# A minibinder against 4-coumarate--CoA ligase

The binder covered a patch of a flowering-plant 4-coumarate--CoA ligase made up of a helix, neighbouring strands, an acidic turn and a glycine-containing loop. All structures and outcomes here came from prediction, not measurement, and real binding may differ.

Target sequence: MASHGDIGYVDVDDEVFIVDRMKELIKYKGFQVAPAELEALLISHPSIVDAAVISQKDEVAGEVPIAFVVRSDLKLNEVVVKEFISKQVVYYKRLHKVYFVDVIPRSSAGKIIRKDLRARLANSIA

Starting binder, 65 residues: MSKKEKREKAVKRLKKVIKSIKKDPEKARKKYIATFFFIVGNGLLGNDKELLKLKKEVNELLKEQ

The binder's helix 2 lay across the target helix running from Ala36 to Ser44, with helices 1 and 3 at the edges. Each candidate carried one swap in the binder and was compared with the best design so far.

## The binder's loop and the strand face

The first swap, p.Gly43Tyr, was expected to hurt. Binder Gly43 had grazed target Ala109, Gly110 and Lys111, and with tyrosine the complex could not be modelled reliably. The ring may have lacked room, or the loop may have needed glycine's flexibility.

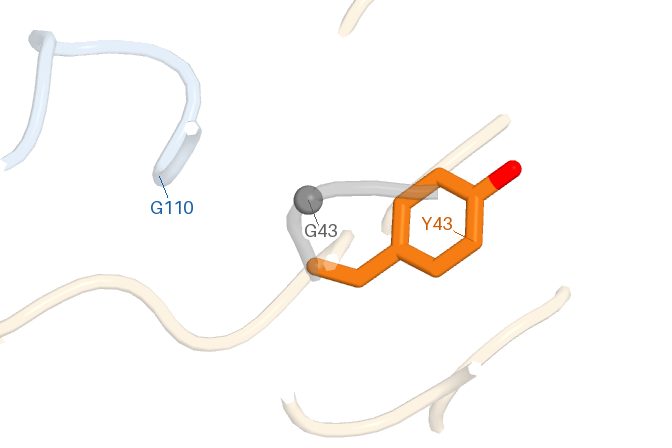
The p.Gly43Tyr swap near target Gly110, with the old side chain gray, the new one orange and target residues blue. In every panel, a dashed line is a polar contact in that particular model; the text follows the consensus of the predictions, so the two can differ.

For p.Phe37His, the expected effect was neutral. Histidine lay against target Tyr9, Val19, Ala36 and Glu37 just as phenylalanine had, suggesting that a more polar ring could fill this space. Phenylalanine stayed.

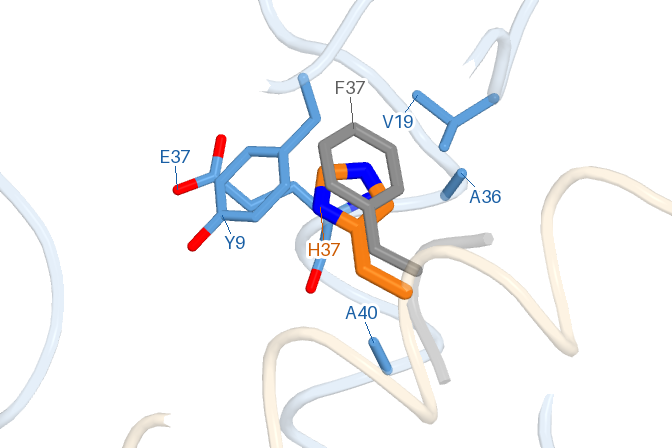
The p.Phe37His swap among target Tyr9, Val19, Ala36, Glu37 and Ala40.

Next door, p.Phe38Val was expected to hurt. Binder Phe38 had rested against target Phe17, whereas the valine candidate had no dependable placement. Valine is short and suits helices poorly, and either could have mattered.

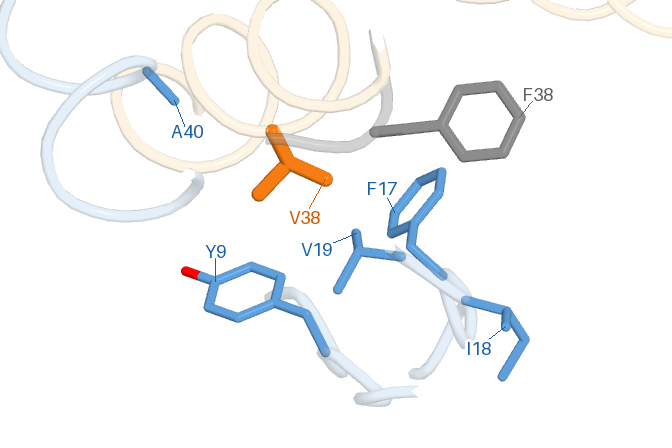
The p.Phe38Val candidate laid onto the earlier pose, with target Tyr9, Phe17, Ile18, Val19 and Ala40.

No real change was expected from p.Lys27Leu, which was not kept. Leucine only skimmed target Val12, where lysine had made fuller contact, and binder Arg13 left target Phe17. Neither loss appeared to matter much.

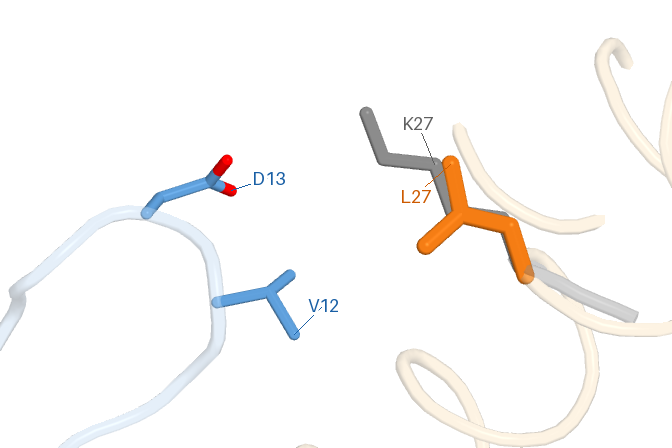
The p.Lys27Leu swap beside target Val12 and Asp13.

## The target helix and the surrounding loops

The swap p.Phe36Met was expected to help greatly, and it gave the new best design so far. Methionine kept phenylalanine's contacts with target Ala40 and Ile43 and also reached Ser44. Binder Tyr32 gained a hydrogen bond to the target's Ser44 backbone, while binder Phe37 and Val40 closed onto target Ala40. A flexible nonpolar chain probably let the helices sit together more snugly than a rigid ring had.

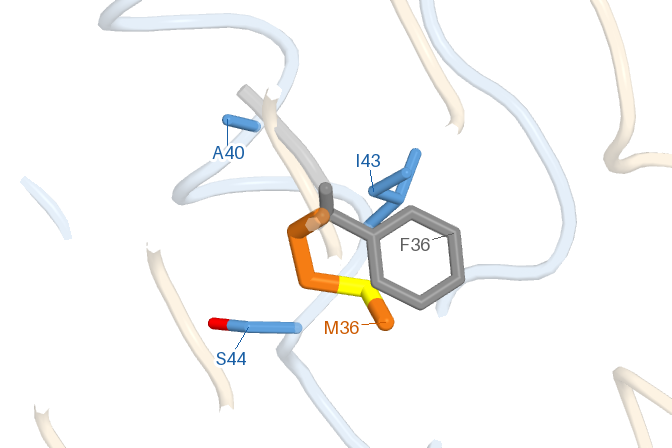
The p.Phe36Met swap against target Ala40, Ile43 and Ser44.

On that new background, p.Gly46Arg was expected to hurt badly. Glycine had brushed target Val49 and Asp50, but arginine lay against target Arg106, bringing positive charges together. Binder Tyr32 lost its hydrogen bond, and Met36 its contact, with target Ser44. Repulsion or a stiffer loop may have unsettled the fit.

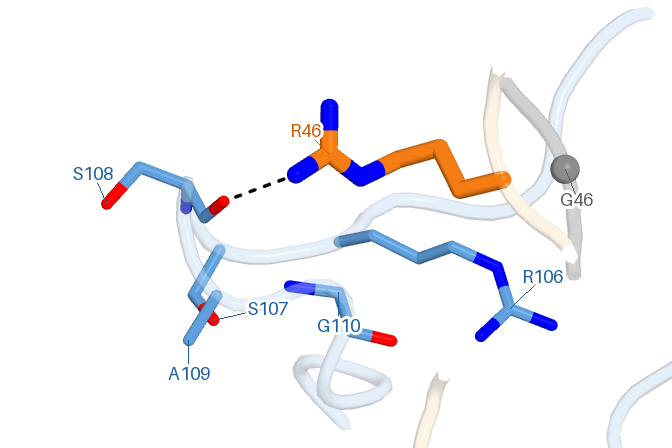
The p.Gly46Arg swap near target Arg106 to Gly110, with the old binder laid onto the new pose.

The candidate with p.Asn47Gln was expected to perform about the same and was set aside. Neither amide had a consistent target partner in this background. A new salt bridge between binder Lys27 and target Asp13 brought no evident benefit.

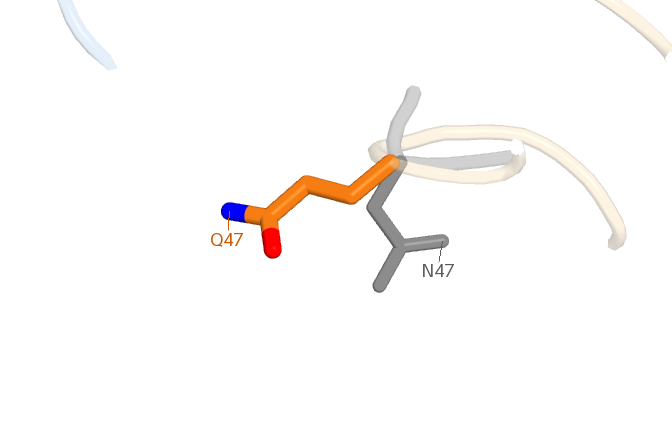
The p.Asn47Gln swap, with no target residue near enough to draw.

With p.Ala34Met, the expectation was that it would hurt considerably. Methionine kept alanine's contact with target Tyr9 and added Asp11, but binder Tyr32 lost its hydrogen bond, Met36 left target Ser44, and Phe37 left target Ala40. The extra bulk plausibly propped helix 2 away from the target helix.

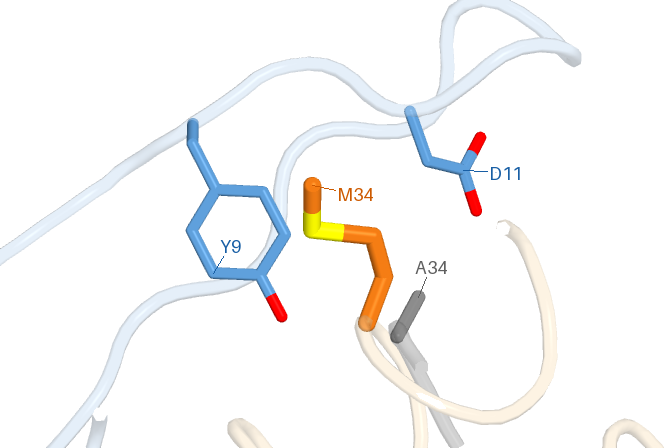
The p.Ala34Met swap beside target Tyr9 and Asp11.

In helix 3, p.Asn59Gln was expected to hurt a great deal. Asparagine had hydrogen-bonded to the backbone of target Ser44. Glutamine, one carbon longer, bonded to the backbones of target Ile43 and His45 instead, while still touching Pro46. The binder's Tyr32 bond and Met36 contact with target Ser44 also went, so the amide's exact reach seemed important.

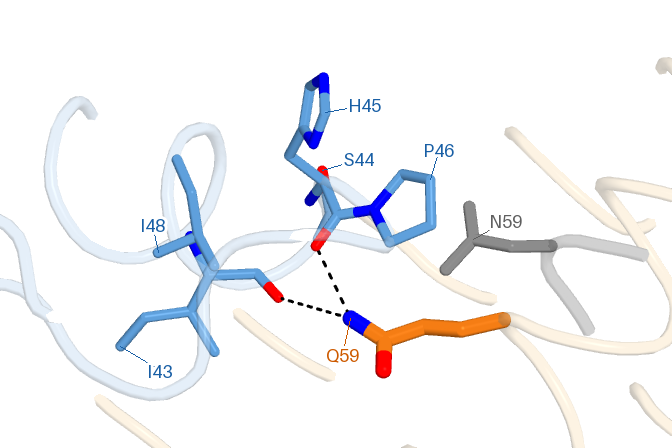
The p.Asn59Gln swap beside target Ile43, Ser44, His45, Pro46 and Ile48.

The swap p.Tyr32Gln was expected to hurt severely. Tyrosine had both covered target Ser44 and bonded to its backbone, whereas glutamine hardly reached it. Binder Lys55 and Asn59 lost their bonds to the target's His45 and Ser44 backbones. New hydrogen bonds from binder Arg29 to target Ser44 and Gln88 apparently could not compensate.

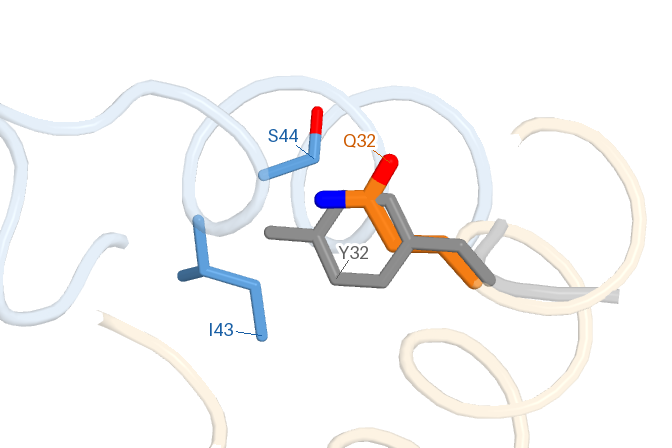
The p.Tyr32Gln swap next to target Ile43 and Ser44.

## The middle of helix 2 and the loop beyond

Back at binder position 36, p.Met36His was expected to hurt substantially. Histidine kept target Ile43 but gave up methionine's contacts with Ala40 and Ser44, hydrogen-bonding to Asp50 instead. The binder moved, with its Tyr32 leaving target Ser44 and its Ile33 leaving target Leu41. A polar ring seemed ill suited to this largely nonpolar spot.

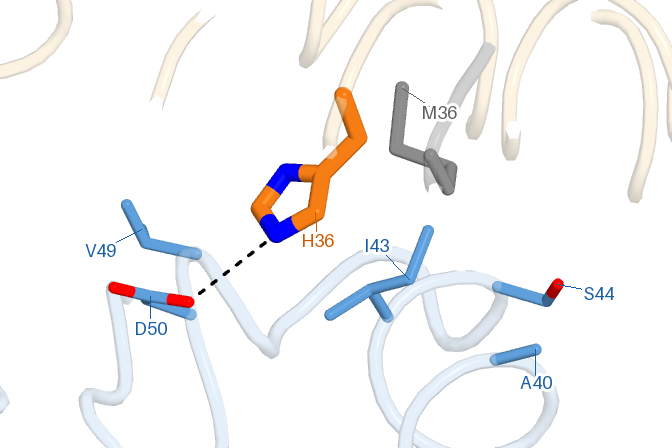
The p.Met36His swap with target Ala40, Ile43, Ser44, Val49 and Asp50.

The swap p.Met36Lys was expected to hurt heavily, and it yielded no trustworthy model of the complex. Lysine is long and flexible like methionine, but it probably could not bury its charge against target Ala40 and Ile43.

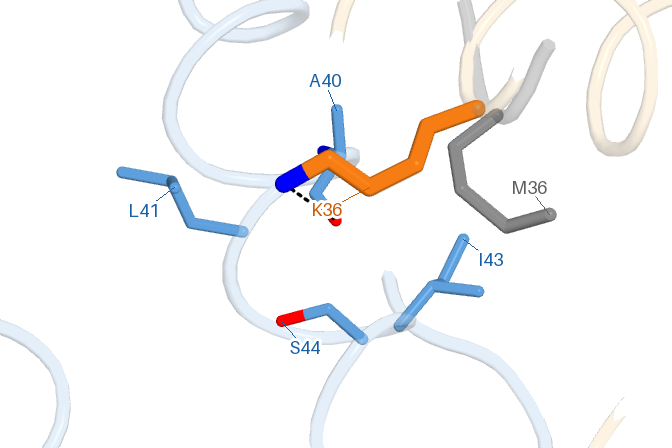
The p.Met36Lys swap with target Ala40, Leu41, Ile43 and Ser44.

The candidate carrying p.Phe38Leu was expected to help and became the best design so far, with Met36 retained. Leucine touched target Phe17 as phenylalanine had. Elsewhere, binder Lys55 gained contact with target Ser44, and binder Val40 left target Ala36. These small differences did not clearly explain the gain, though leucine is longer than valine and favors helices more than either valine or phenylalanine.

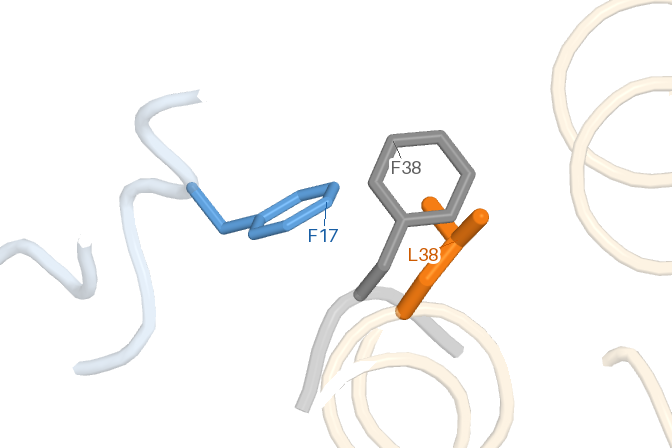
The p.Phe38Leu swap against target Phe17.

In the loop, p.Leu45Asn was expected to hurt sharply. Leucine had leaned on target Val49, while asparagine only grazed target Ile43 and Ser44. The binder settled differently, losing its Lys9 salt bridge to target Glu15 and its Phe37 contact with target Tyr9. Leucine had likely served as a hydrophobic anchor.

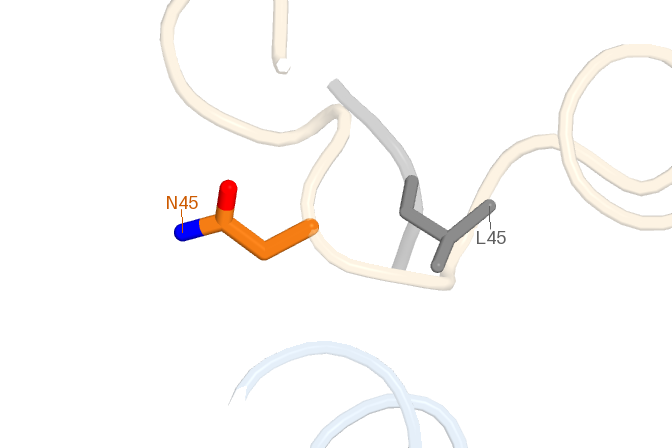
The p.Leu45Asn swap, with the old binder laid onto the new pose and no target residue within drawing range.

## The polar rim

A charge reversal, p.Lys31Glu, was expected to hurt. Lysine had formed a salt bridge with target Asp13, but glutamate found no lasting partner, as might be expected beside an acidic turn. The binder was displaced, breaking its Arg13 bridge to target Glu15 and its Tyr32 bond to target Ser44.

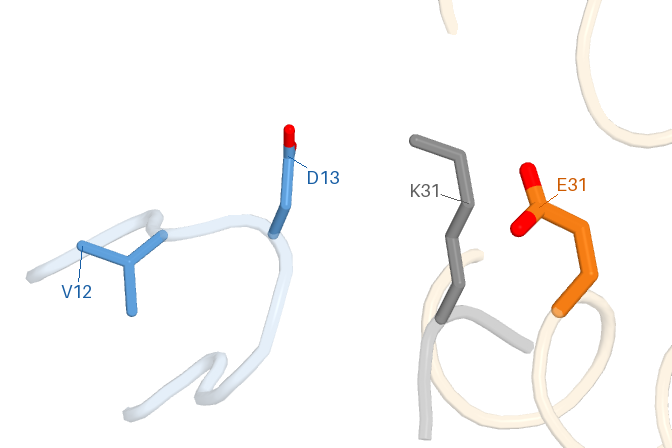
The p.Lys31Glu swap near target Val12 and Asp13.

For p.Arg29Leu, the expected effect was to hurt markedly. Arginine had hydrogen-bonded to target Gln88, which leucine's side chain cannot do, and leucine made no regular contact. Binder Tyr32 lost its bond too, and binder Ile39 and Val40 left target Ile43. Arginine may have steadied this end of helix 2.

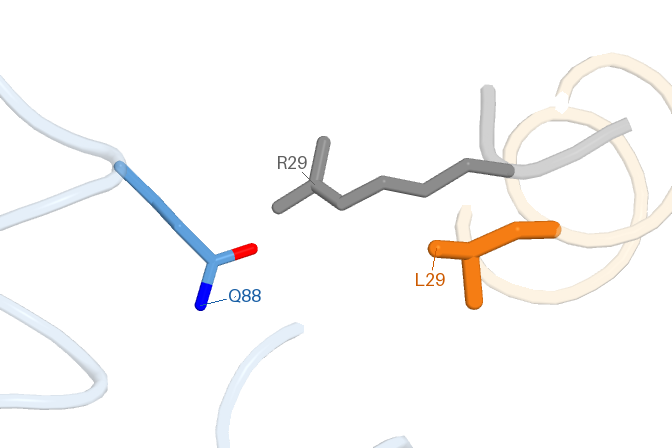
The p.Arg29Leu swap near target Gln88.

The swap p.Arg13Lys was expected neither to help nor to hurt, and arginine stayed. Lysine preserved the salt bridges to target Asp11 and Glu15 but not the contact with Phe17, suggesting that charge was the main requirement.

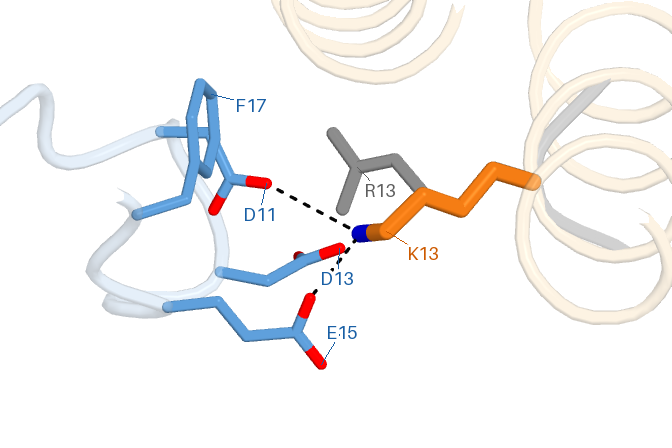
The p.Arg13Lys swap with target Asp11, Asp13, Glu15 and Phe17.

The candidate with p.Lys31Leu was expected to hurt. Leucine only brushed target Val12 and could not pair with Asp13. The binder repositioned and lost the same Arg13 and Tyr32 links as with glutamate, although its Lys9 picked up target Asp13. Since a neutral residue also fared worse, the missing positive charge was the likely common cause.

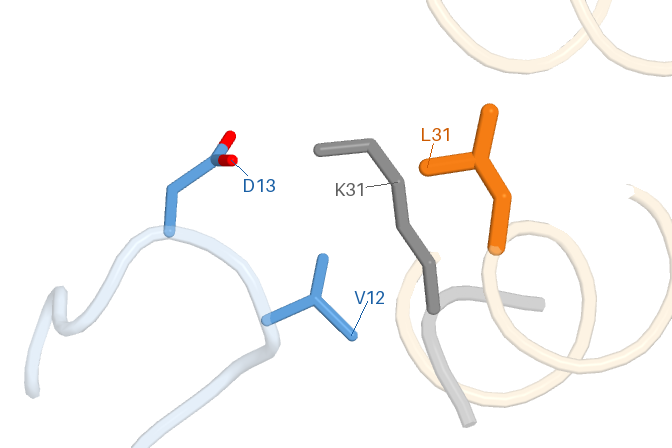
The p.Lys31Leu swap beside target Val12 and Asp13.

## The assembled interface

The best design overall combined p.Phe36Met and p.Phe38Leu. It was expected to do far better than the start, and its interface was modelled with confidence.

Final binder: MSKKEKREKAVKRLKKVIKSIKKDPEKARKKYIATMFLIVGNGLLGNDKELLKLKKEVNELLKEQ

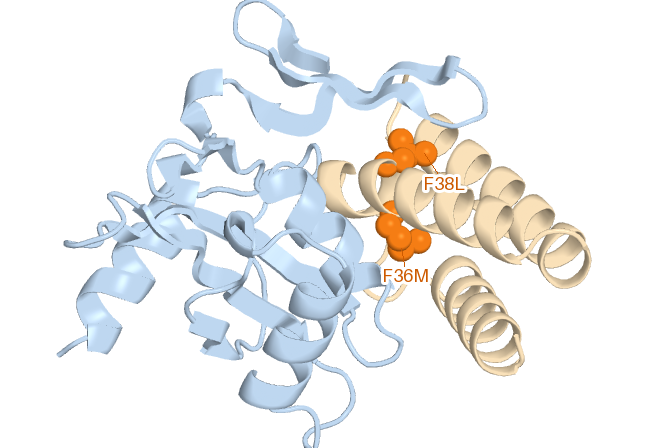
The whole final complex, with the target pale blue, the binder pale orange and the changed side chains as orange spheres.

## What the target wants

At the centre, the predictions favored nonpolar side chains of the right size: flexible methionine at binder position 36 against target Ala40, Ile43 and Ser44, leucine at 38 against target Phe17, and small alanine at 34 against target Tyr9. Binder position 37 accepted either phenylalanine or histidine, and Leu45 appeared to anchor the loop on target Val49.

Around that core, they favored binder Tyr32 and Asn59 bonding to the target's Ser44 backbone; the Tyr32 bond disappeared in many of the poorer candidates. They also favored binder Arg29 facing target Gln88, and positive charges at binder positions 13 and 31 facing target Asp11, Glu15 and Asp13. Binder positions 27 and 47 tolerated the swaps tried.

In the binder, the predictions argued against large residues in place of Gly43, Gly46 or Ala34, polar ones at 36 or 45, valine at 38, glutamine at 32 or 59, and loss of the basic side chains at 29 and 31.